# Mutational analysis of a minibinder against the Campylobacter ferric uptake regulation protein

The target was the ferric uptake regulation protein from Campylobacter.

Target sequence: MGNEAVFNNFLNIILSKKAKNSIPRKEILKILFYNKHISINEIQKIYKNTHKKQVSISTIYNTLNLLKKYNLLTIIKSKNSTKYEMNIHLNHDHLICKKCGKIIEFKDEVLQNLQKGISKKYDFIIQGHILSLEGICDKCKK

Starting binder sequence: DPPDEIPDDPQGVGRFLSALVRALPPPFVITLQFFLRDPDGEGEVTIRLDRDEDGRLRATVPPDVPPGMEAVRRFVRELADLAREVARQ

Co-folded model of the target and the binder:
């Protein structure tokens, strides 16, 4: 599935830049990927059921803040709950700093127009694309 | 109604990638993935262009696509050839 490939690419980029204990973070990211509109309590519950260990609320928040830093988190508030959703979509273009891991989302219309033309010519559907440009941001050039 | 001549083949993707290569200061990595569907299934193709600090450019192209999805396989092969051309300058 296309969204799973997007997620795996994101994991490789983000987790390779931090050598610190990534197992709870990786598992929390997987829970967020496979479950839409999920609360912190539900994340803890799924984690415990899967790993037979409890994960701290602070670890969950740190993981949510990571997604928020990269503009990949949707927060849905209702009267009685706060729900979270990882917003990884096809047709996303990303600028990524190789040093600090900062991600800036953008859209490129040329590539979207190319997709339309190719889909028409080759008798298949391009469902979407992901363009990632990794470089060094201005803050890290110093 | 068909639009005016938008490049609708792998050549247009090649020109797009060449423009990025020219515009980005080294070092960089460009990763372009397409997610594809035809009646026989779903697939993906990934192209990676790496330029190191010395300005050396390498292309990583997809392996062969599994049997089936013939239109997709043809597109993937052409795209791989274009990525190699871009890397050669």
């Amino acid at each position: 599935m296309g969204n799973e490939a997007v997620f795996n690419n994101f994991l490789n980029i983000i987790l390779s830049k931090k050598a610190k204990n990534s197992i709870p973070r990786k598992e929390i990211l997987k829970i967020l990927f496979y479950n839409k509109h999920i609360s912190i309590n539900e994340i803890q519950k799924i984690y415990k059921n899967t790993h037979k260990k409890q994960v701290s609320i602070s670890t969950i928040y740190n993981t949510l803040n990571l997604l928020k830093k990269y503009n990949l988190l949707t927060i849905i508030k209702s009267k009685n709950s706060t729900k979270y959703e990882m917003n990884i979509h096809l047709n996303h273009d990303h600028l990524i700093c190789k040093k600090c891991g900062k991600i800036i989302e953008f859209k490129d219309e040329v590539l979207q127009n190319l997709q339309k033309g190719i889909s028409k010519k080759y008798d298949f559907i391009i469902q979407g694309h992901i363009l990632s440009l990794e470089g060094i941001c201005d803050k890290c050039k110093k | 109604d068909p639009p005016d001549e938008i490049p609708d083949d792998p050549q247009g993707v090649g020109r797009f990638l060449s423009a990025l290569v020219r515009a980005l200061p080294p070092p960089f990595v460009i990763t372009l993935q397409f997610f594809l569907r035809d009646p026989d299934g779903e697939g993906e193709v990934t192209i990676r262009l790496d330029r190191d600090e010395d300005g050396r450019l390498r292309a990583t192209v997809p392996p062969d696509v599994p049997p089936g999805m013939e239109a997709v396989r043809r597109f993937v092969r052409e795209l791989a050839d274009l990525a190699r051309e871009v890397a050669r300058q």

All structures and effects on binding were predicted by computation, and none was measured.

## The first helix and the pairing strand

In the first step, F16Y outperformed the starting design in silico. F16, in the binder's first helix, had rested against target D108, V110, L111 and L131. Tyrosine kept these contacts, reached target L114 and formed a hydrogen bond with D108. A ring tipped with a hydroxyl probably suited this hydrophobic patch with its acidic edge, and the variant became the running best.

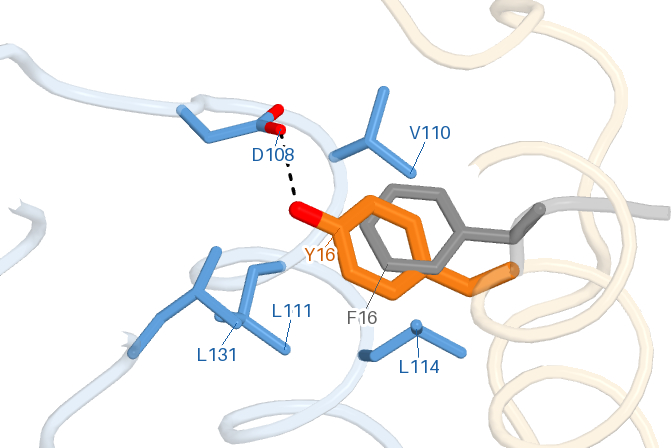
Binder mutation F16Y, with the old side chain in gray, the new one in orange, and target D108, V110, L111, L114 and L131 in blue. Here and below, any dashes link polar atoms that lie close in one sampled model; the discussion ignores those that don't recur across predictions.

Q33W+L36E underperformed the running best by a wide margin and yielded no reliable model of the complex. Both positions lay in the binder's first strand, which paired with a target strand. Q33 had bonded through its backbone to target I130, while L36 had leaned on target F124 and I126. A charge beside those nonpolar residues was plausibly costly, although the bulky tryptophan may have contributed.

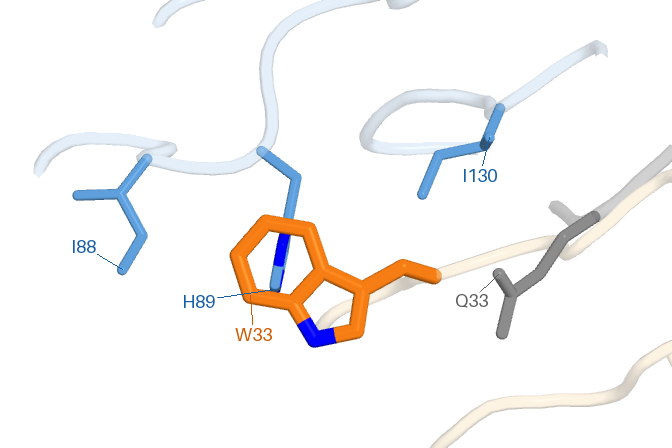
Q33W, overlaid on the earlier pose, with target I88, H89 and I130.

V29T performed about as well as the running best and was not kept. At the start of the pairing strand, threonine preserved valine's backbone bonding and packing with target E134 and added a hydrogen bond to target K98. That extra bond brought no evident advantage.

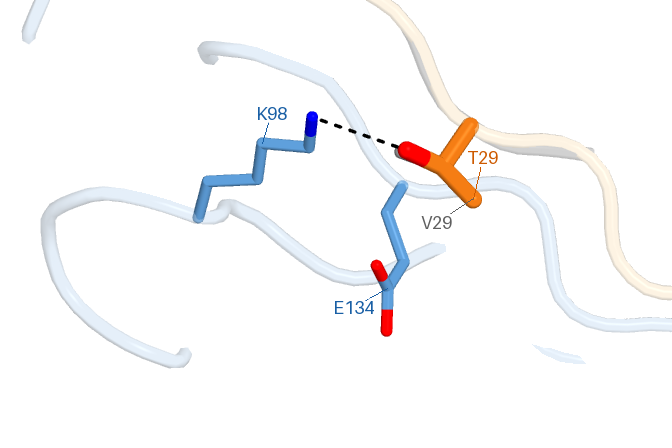
V29T beside target K98 and E134.

With T31N+R37H, the design underperformed severely in silico and could not be placed on the target with confidence. Binder T31 and R37 had made backbone hydrogen bonds to target S132 and I125, respectively. R37 had also contacted target I76 and Q127 and formed a salt bridge with E85. Histidine, shorter and mostly uncharged, would struggle to replace it, but either mutation could have been responsible.

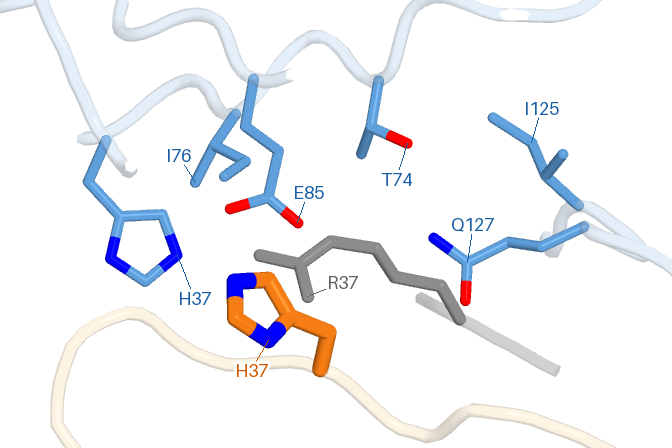
Binder R37H, overlaid on the earlier pose, near target I76, E85, I125 and Q127.

The next step, G12Y+L32Q+R37D, greatly underperformed and left the binding mode uncertain. G12, in the first helix, had only grazed target L114, and strand residue L32 had nestled against target L111 and L131. The variant added bulk at the former site, made the latter polar and reversed the charge facing target E85. Any of these changes might have disrupted the interface.

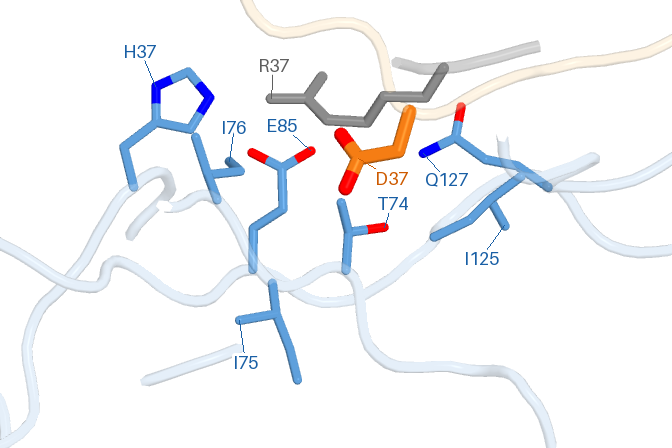
R37D, overlaid on the earlier pose, near target I76, E85, I125 and Q127.

Y16L+D38A+E42R underperformed the running best. Leucine retained only target L111 among the tyrosine's partners, forfeiting the hydrogen bond to D108. At the end of the pairing strand, A38 scarcely reached target F124. In the second strand, E42R removed a negative charge near target E85 but made no lasting contact. The lost ring offered a likely explanation, although it was not tested in isolation.

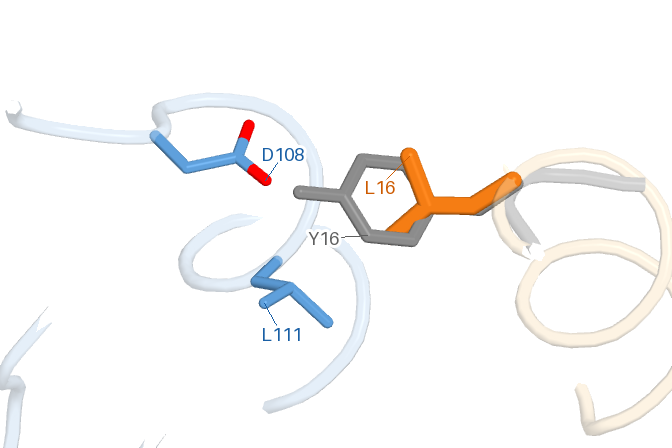
Y16L with target D108 and L111.

Combining L20V+R37M+E78F produced a design that underperformed heavily in silico, with no dependable bound arrangement. L20, in the first helix, had touched target L133, and E78, in the second, had hydrogen-bonded to target Y122. Valine had less reach, phenylalanine could not make that bond, and methionine could not sustain the salt bridge to target E85. Their separate costs remained unknown.

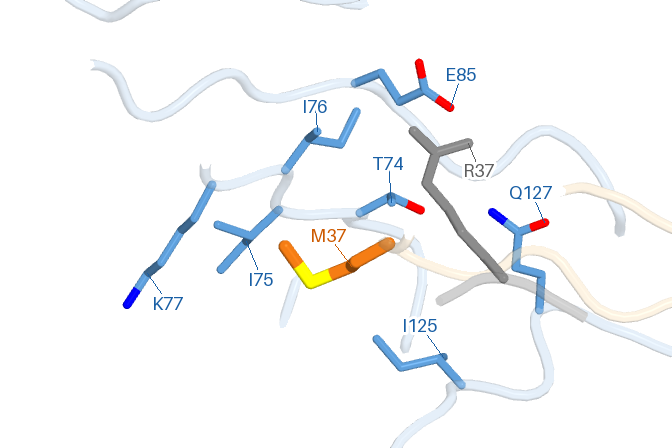
R37M, overlaid on the earlier pose, near target I76, E85, I125 and Q127.

## The interface rim and the hydrophobic centre

D1S+V29T outperformed the running best in silico, and both mutations were carried forward alongside F16Y. T29 again hydrogen-bonded to target K98, whereas the binder's first residue made no persistent contact as either aspartate or serine. Because V29T alone had been neutral, the gain appeared to require D1S, by itself or in combination. The contacts did not explain why.

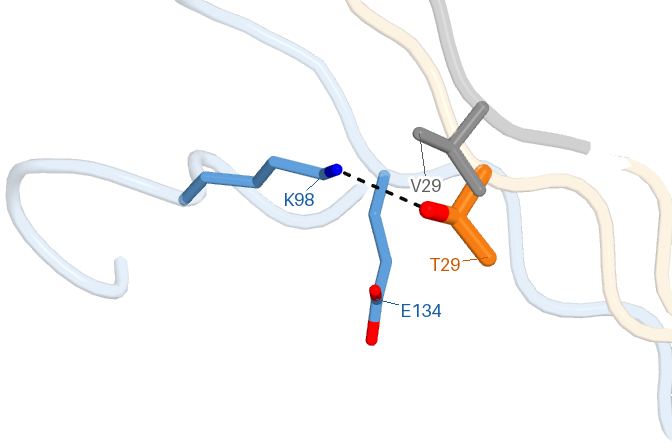
V29T with target K98 and E134.

T29A roughly matched the new running best, so threonine stayed. Alanine gave up the bond to target K98 but maintained backbone bonding and packing with target E134, which also gained a salt bridge from binder R48. Together with V29T, this suggested that the backbone mattered more here than the choice among these small side chains.

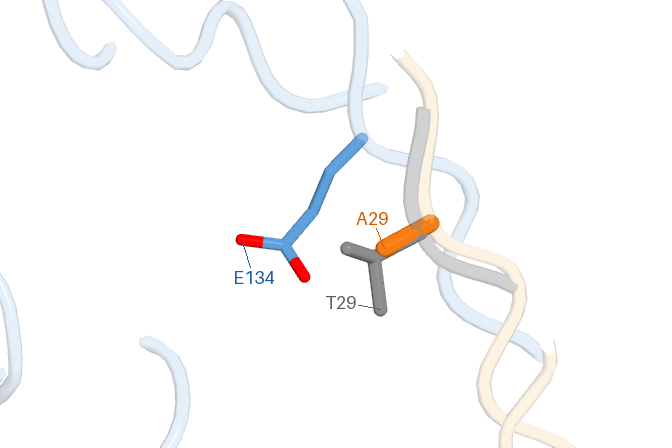
T29A next to target E134.

T31G+F34Y+E42R underperformed sharply, and no trustworthy complex emerged. Strand residue F34 had sat among target L111, I126 and H129, where an added hydroxyl might have been hard to accommodate. Glycine could also have loosened the strand opposite target S132, while E42 had merely brushed target Q127. The step did not distinguish among the mutations.

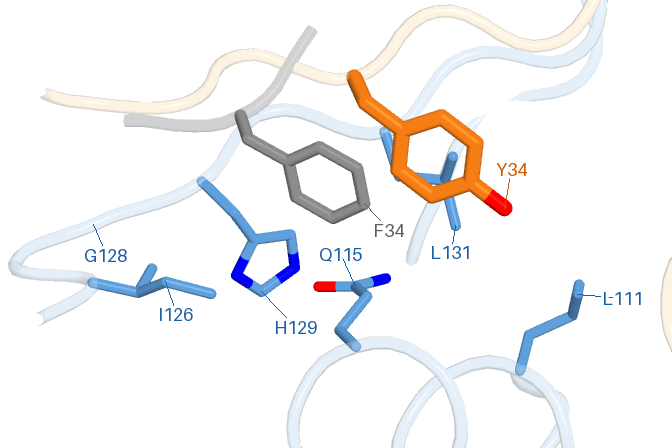
F34Y among target L111, Q115, I126, H129 and L131.

The reversion Y16F underperformed in silico. Phenylalanine met the same target residues as tyrosine, namely D108, V110, L111 and L131, but could not hydrogen-bond to D108. New contacts from binder Q33 to target N9 and from binder F34 to target Q115 did not compensate. This mirrored the first step and supported a specific role for the hydroxyl.

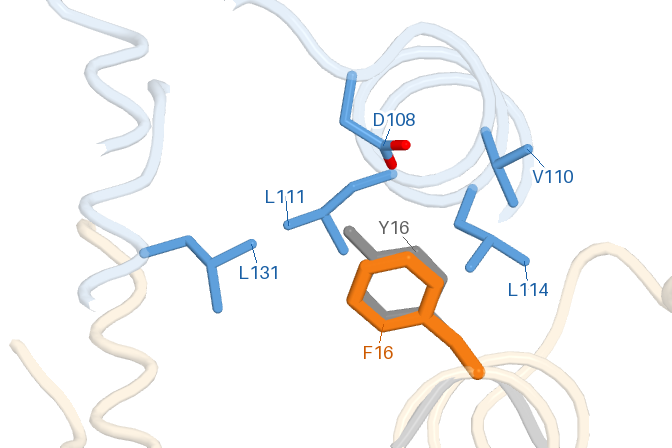
Y16F against target D108, V110, L111, L114 and L131.

When L32I+F75L was introduced, the design underperformed the running best. In the strand, I32 held on to target L131 but lost L111, and binder Y16 lost its own contact with L131. In the second helix, L75 still met target I118 and F124 and additionally reached Y122. Since both mutations preserved hydrophobicity, side-chain shape seemed to matter at one or both sites.

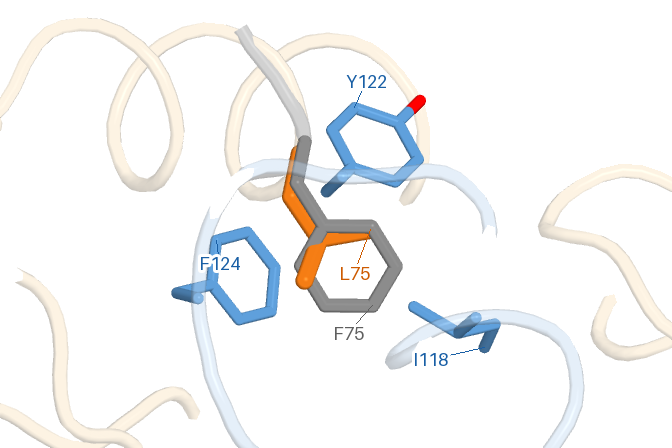
F75L with target I118, Y122 and F124.

## The binder's loops

P3V left performance essentially unchanged in silico and was not adopted. Proline in the N-terminal loop had lain against target V110, whereas valine found no stable partner. Binder L20 meanwhile gained a contact with target L131, so the proline contact was apparently either dispensable or offset.

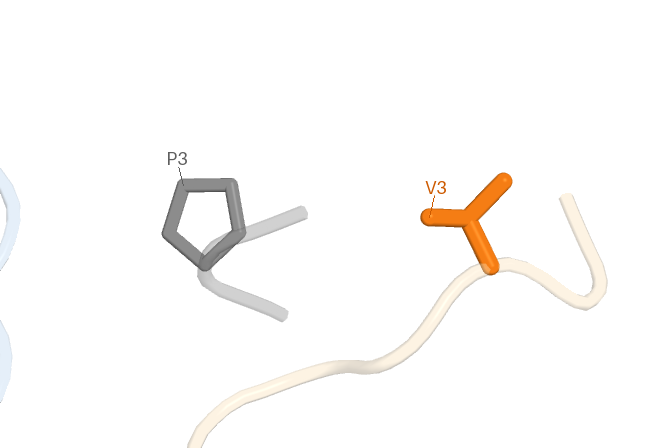
P3V, with no target residue close enough to be drawn.

P3L+I6L+L24M outperformed the running best in silico and replaced it. L3 only skimmed target V110, but the other loop positions turned glancing contacts into closer packing, L6 with target L114 and M24 with target L133. Binder D8 also gained target I118, while binder A71 lost target F124. Better coverage of nonpolar surface was a plausible cause, though no single mutation could be credited.

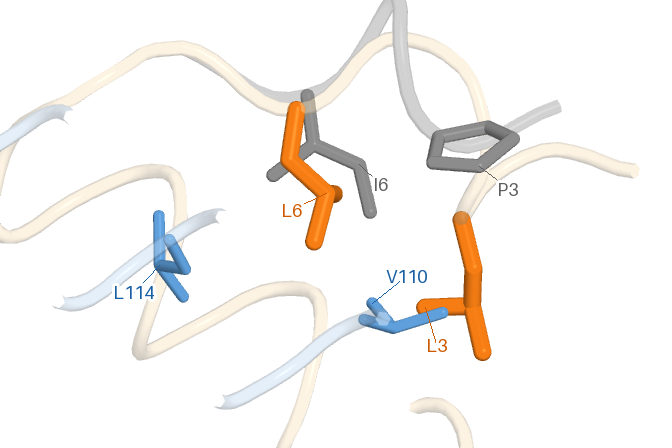
I6L and P3L beside target V110 and L114.

## The pairing strand and the second helix

T29P+R37K+F75E underperformed drastically, giving no credible placement on the target. Proline removed the backbone amide hydrogen opposite target E134 and the hydroxyl that had bonded to target K98. Lysine conserved the positive charge beside target Q127, whereas glutamate put a charge where F75 had covered target I118 and F124. Proline and glutamate were the likelier causes on chemical grounds.

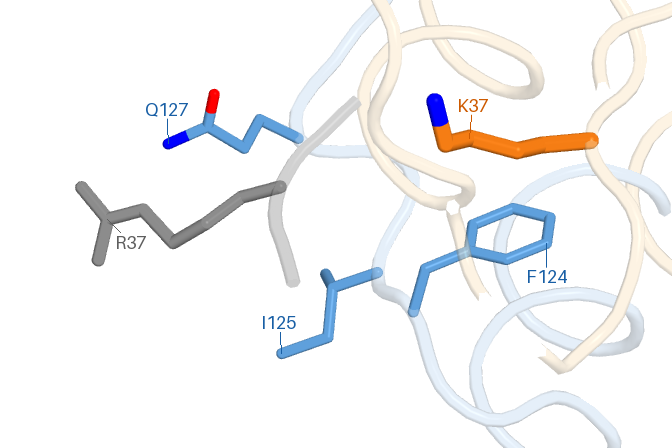
R37K, overlaid on the earlier pose, with target F124, I125 and Q127.

The single mutation L36Y underperformed in silico. Leucine had fitted against target F124 and I126, but tyrosine kept only F124. Contacts shifted elsewhere too: binder F34 lost target L111 and binder D8 lost target I118, although binder D9 gained a salt bridge with target K121. The larger ring probably fitted poorly and altered how the binder was seated.

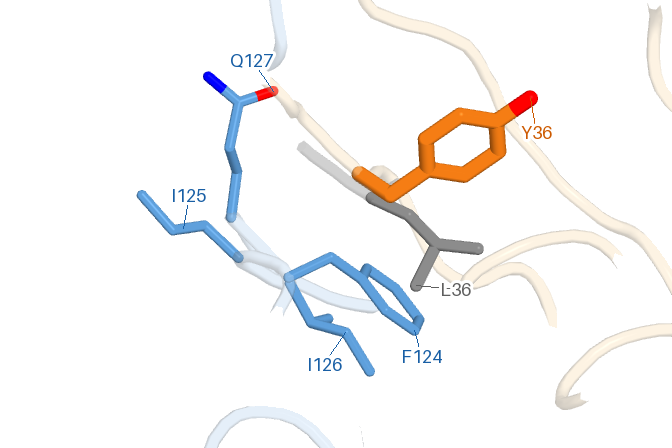
L36Y alongside target F124, I125, I126 and Q127.

D8V+F35P underperformed the running best by a large margin. In the N-terminal loop, V8 retained target G117 but not I118. F35 had formed backbone hydrogen bonds with target Q127 and G128 and had lain across G128, H129 and I130. Proline kept only the bond to Q127, consistent with its lack of both an amide hydrogen and an aromatic ring.

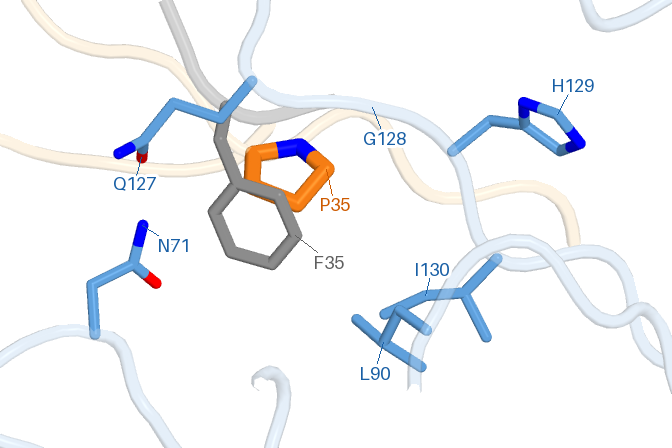
F35P near target Q127, G128, H129 and I130.

D8V+F35R also underperformed in silico, though less severely. Arginine preserved the backbone bonds to target Q127 and G128 but lost the ring's packing, and V8 touched target G117 and I118. As this variant and the previous one shared D8V, their difference pointed to an extra cost from proline, probably through broken strand pairing. The remaining deficit could have come from the lost ring, from D8V or from both.

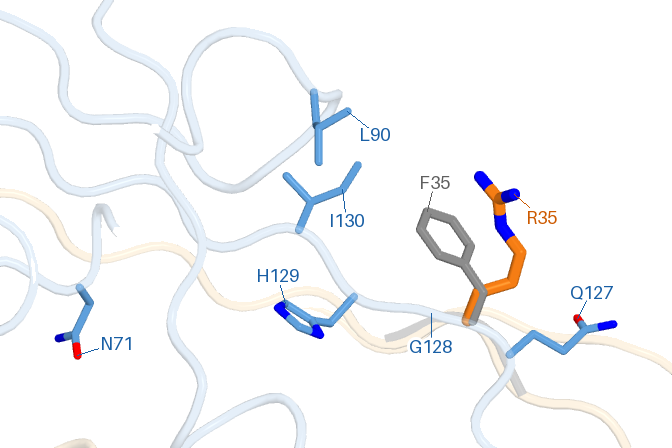
F35R near target Q127, G128, H129 and I130.

On its own, F75E greatly underperformed the running best. Glutamate lost the ring's contacts with target I118 and F124 and touched only Y122. Binder D8 and D38 also lost their contacts with target I118 and F124, respectively. This nonpolar patch appeared to tolerate a charge poorly, which may also have accounted for much of the result with T29P+R37K+F75E.

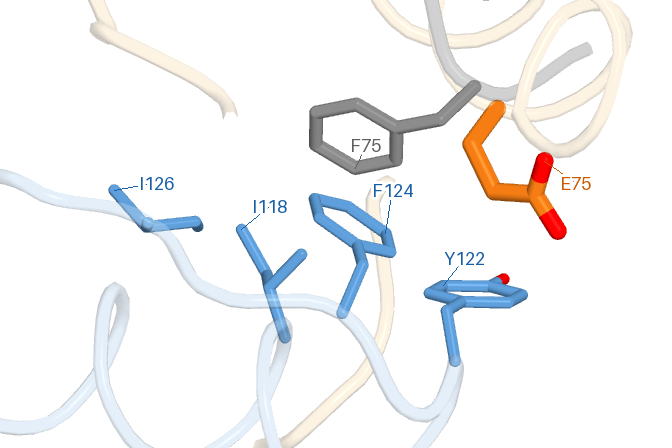
F75E with target I118, Y122, F124 and I126.

## The resulting interface

The best design overall carried D1S+P3L+I6L+F16Y+L24M+V29T. It far outperformed the starting binder in silico, and its interface was predicted with confidence.

Final binder sequence: SPLDELPDDPQGVGRYLSALVRAMPPPFTITLQFFLRDPDGEGEVTIRLDRDEDGRLRATVPPDVPPGMEAVRRFVRELADLAREVARQ

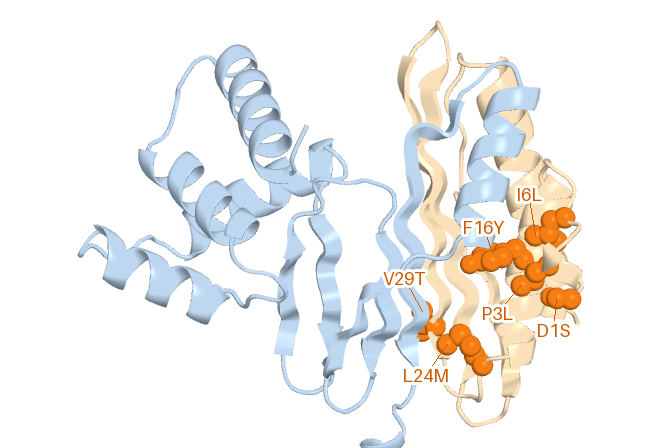
The final complex, with the target in pale blue, the binder in pale orange and the side chains that differ from the start as orange spheres.

The predictions favored a binder that paired with the target strand from I125 to E134 through the backbones of positions 29, 31, 33, 35 and 37. Position 29 accepted valine, threonine or alanine in the backgrounds tried, while the best designs kept phenylalanine at 35. Every variant replacing R37 fared far worse, but always alongside other mutations, so a need for arginine remained unproven.

Around that strand, the favored designs covered the target's nonpolar surface with well-fitted hydrophobic side chains. Binder L32 and F34 met target L111, binder L36 met target F124 and I126, and binder F75 met target I118 and F124. Position 16 did best with tyrosine, which combined aromatic packing with a hydrogen bond to target D108. Binder L6 and M24, favored as part of a group, packed more closely against target L114 and L133.

The predictions argued against a negative charge at binder position 75, tyrosine at 36, proline at 35 and removal of the hydroxyl at 16. Combined mutations also cautioned, less directly, against polar or reshaped side chains at 32, 34 and 36. Overall, predicted binding was best served by an unbroken paired strand flanked by closely matched hydrophobic packing.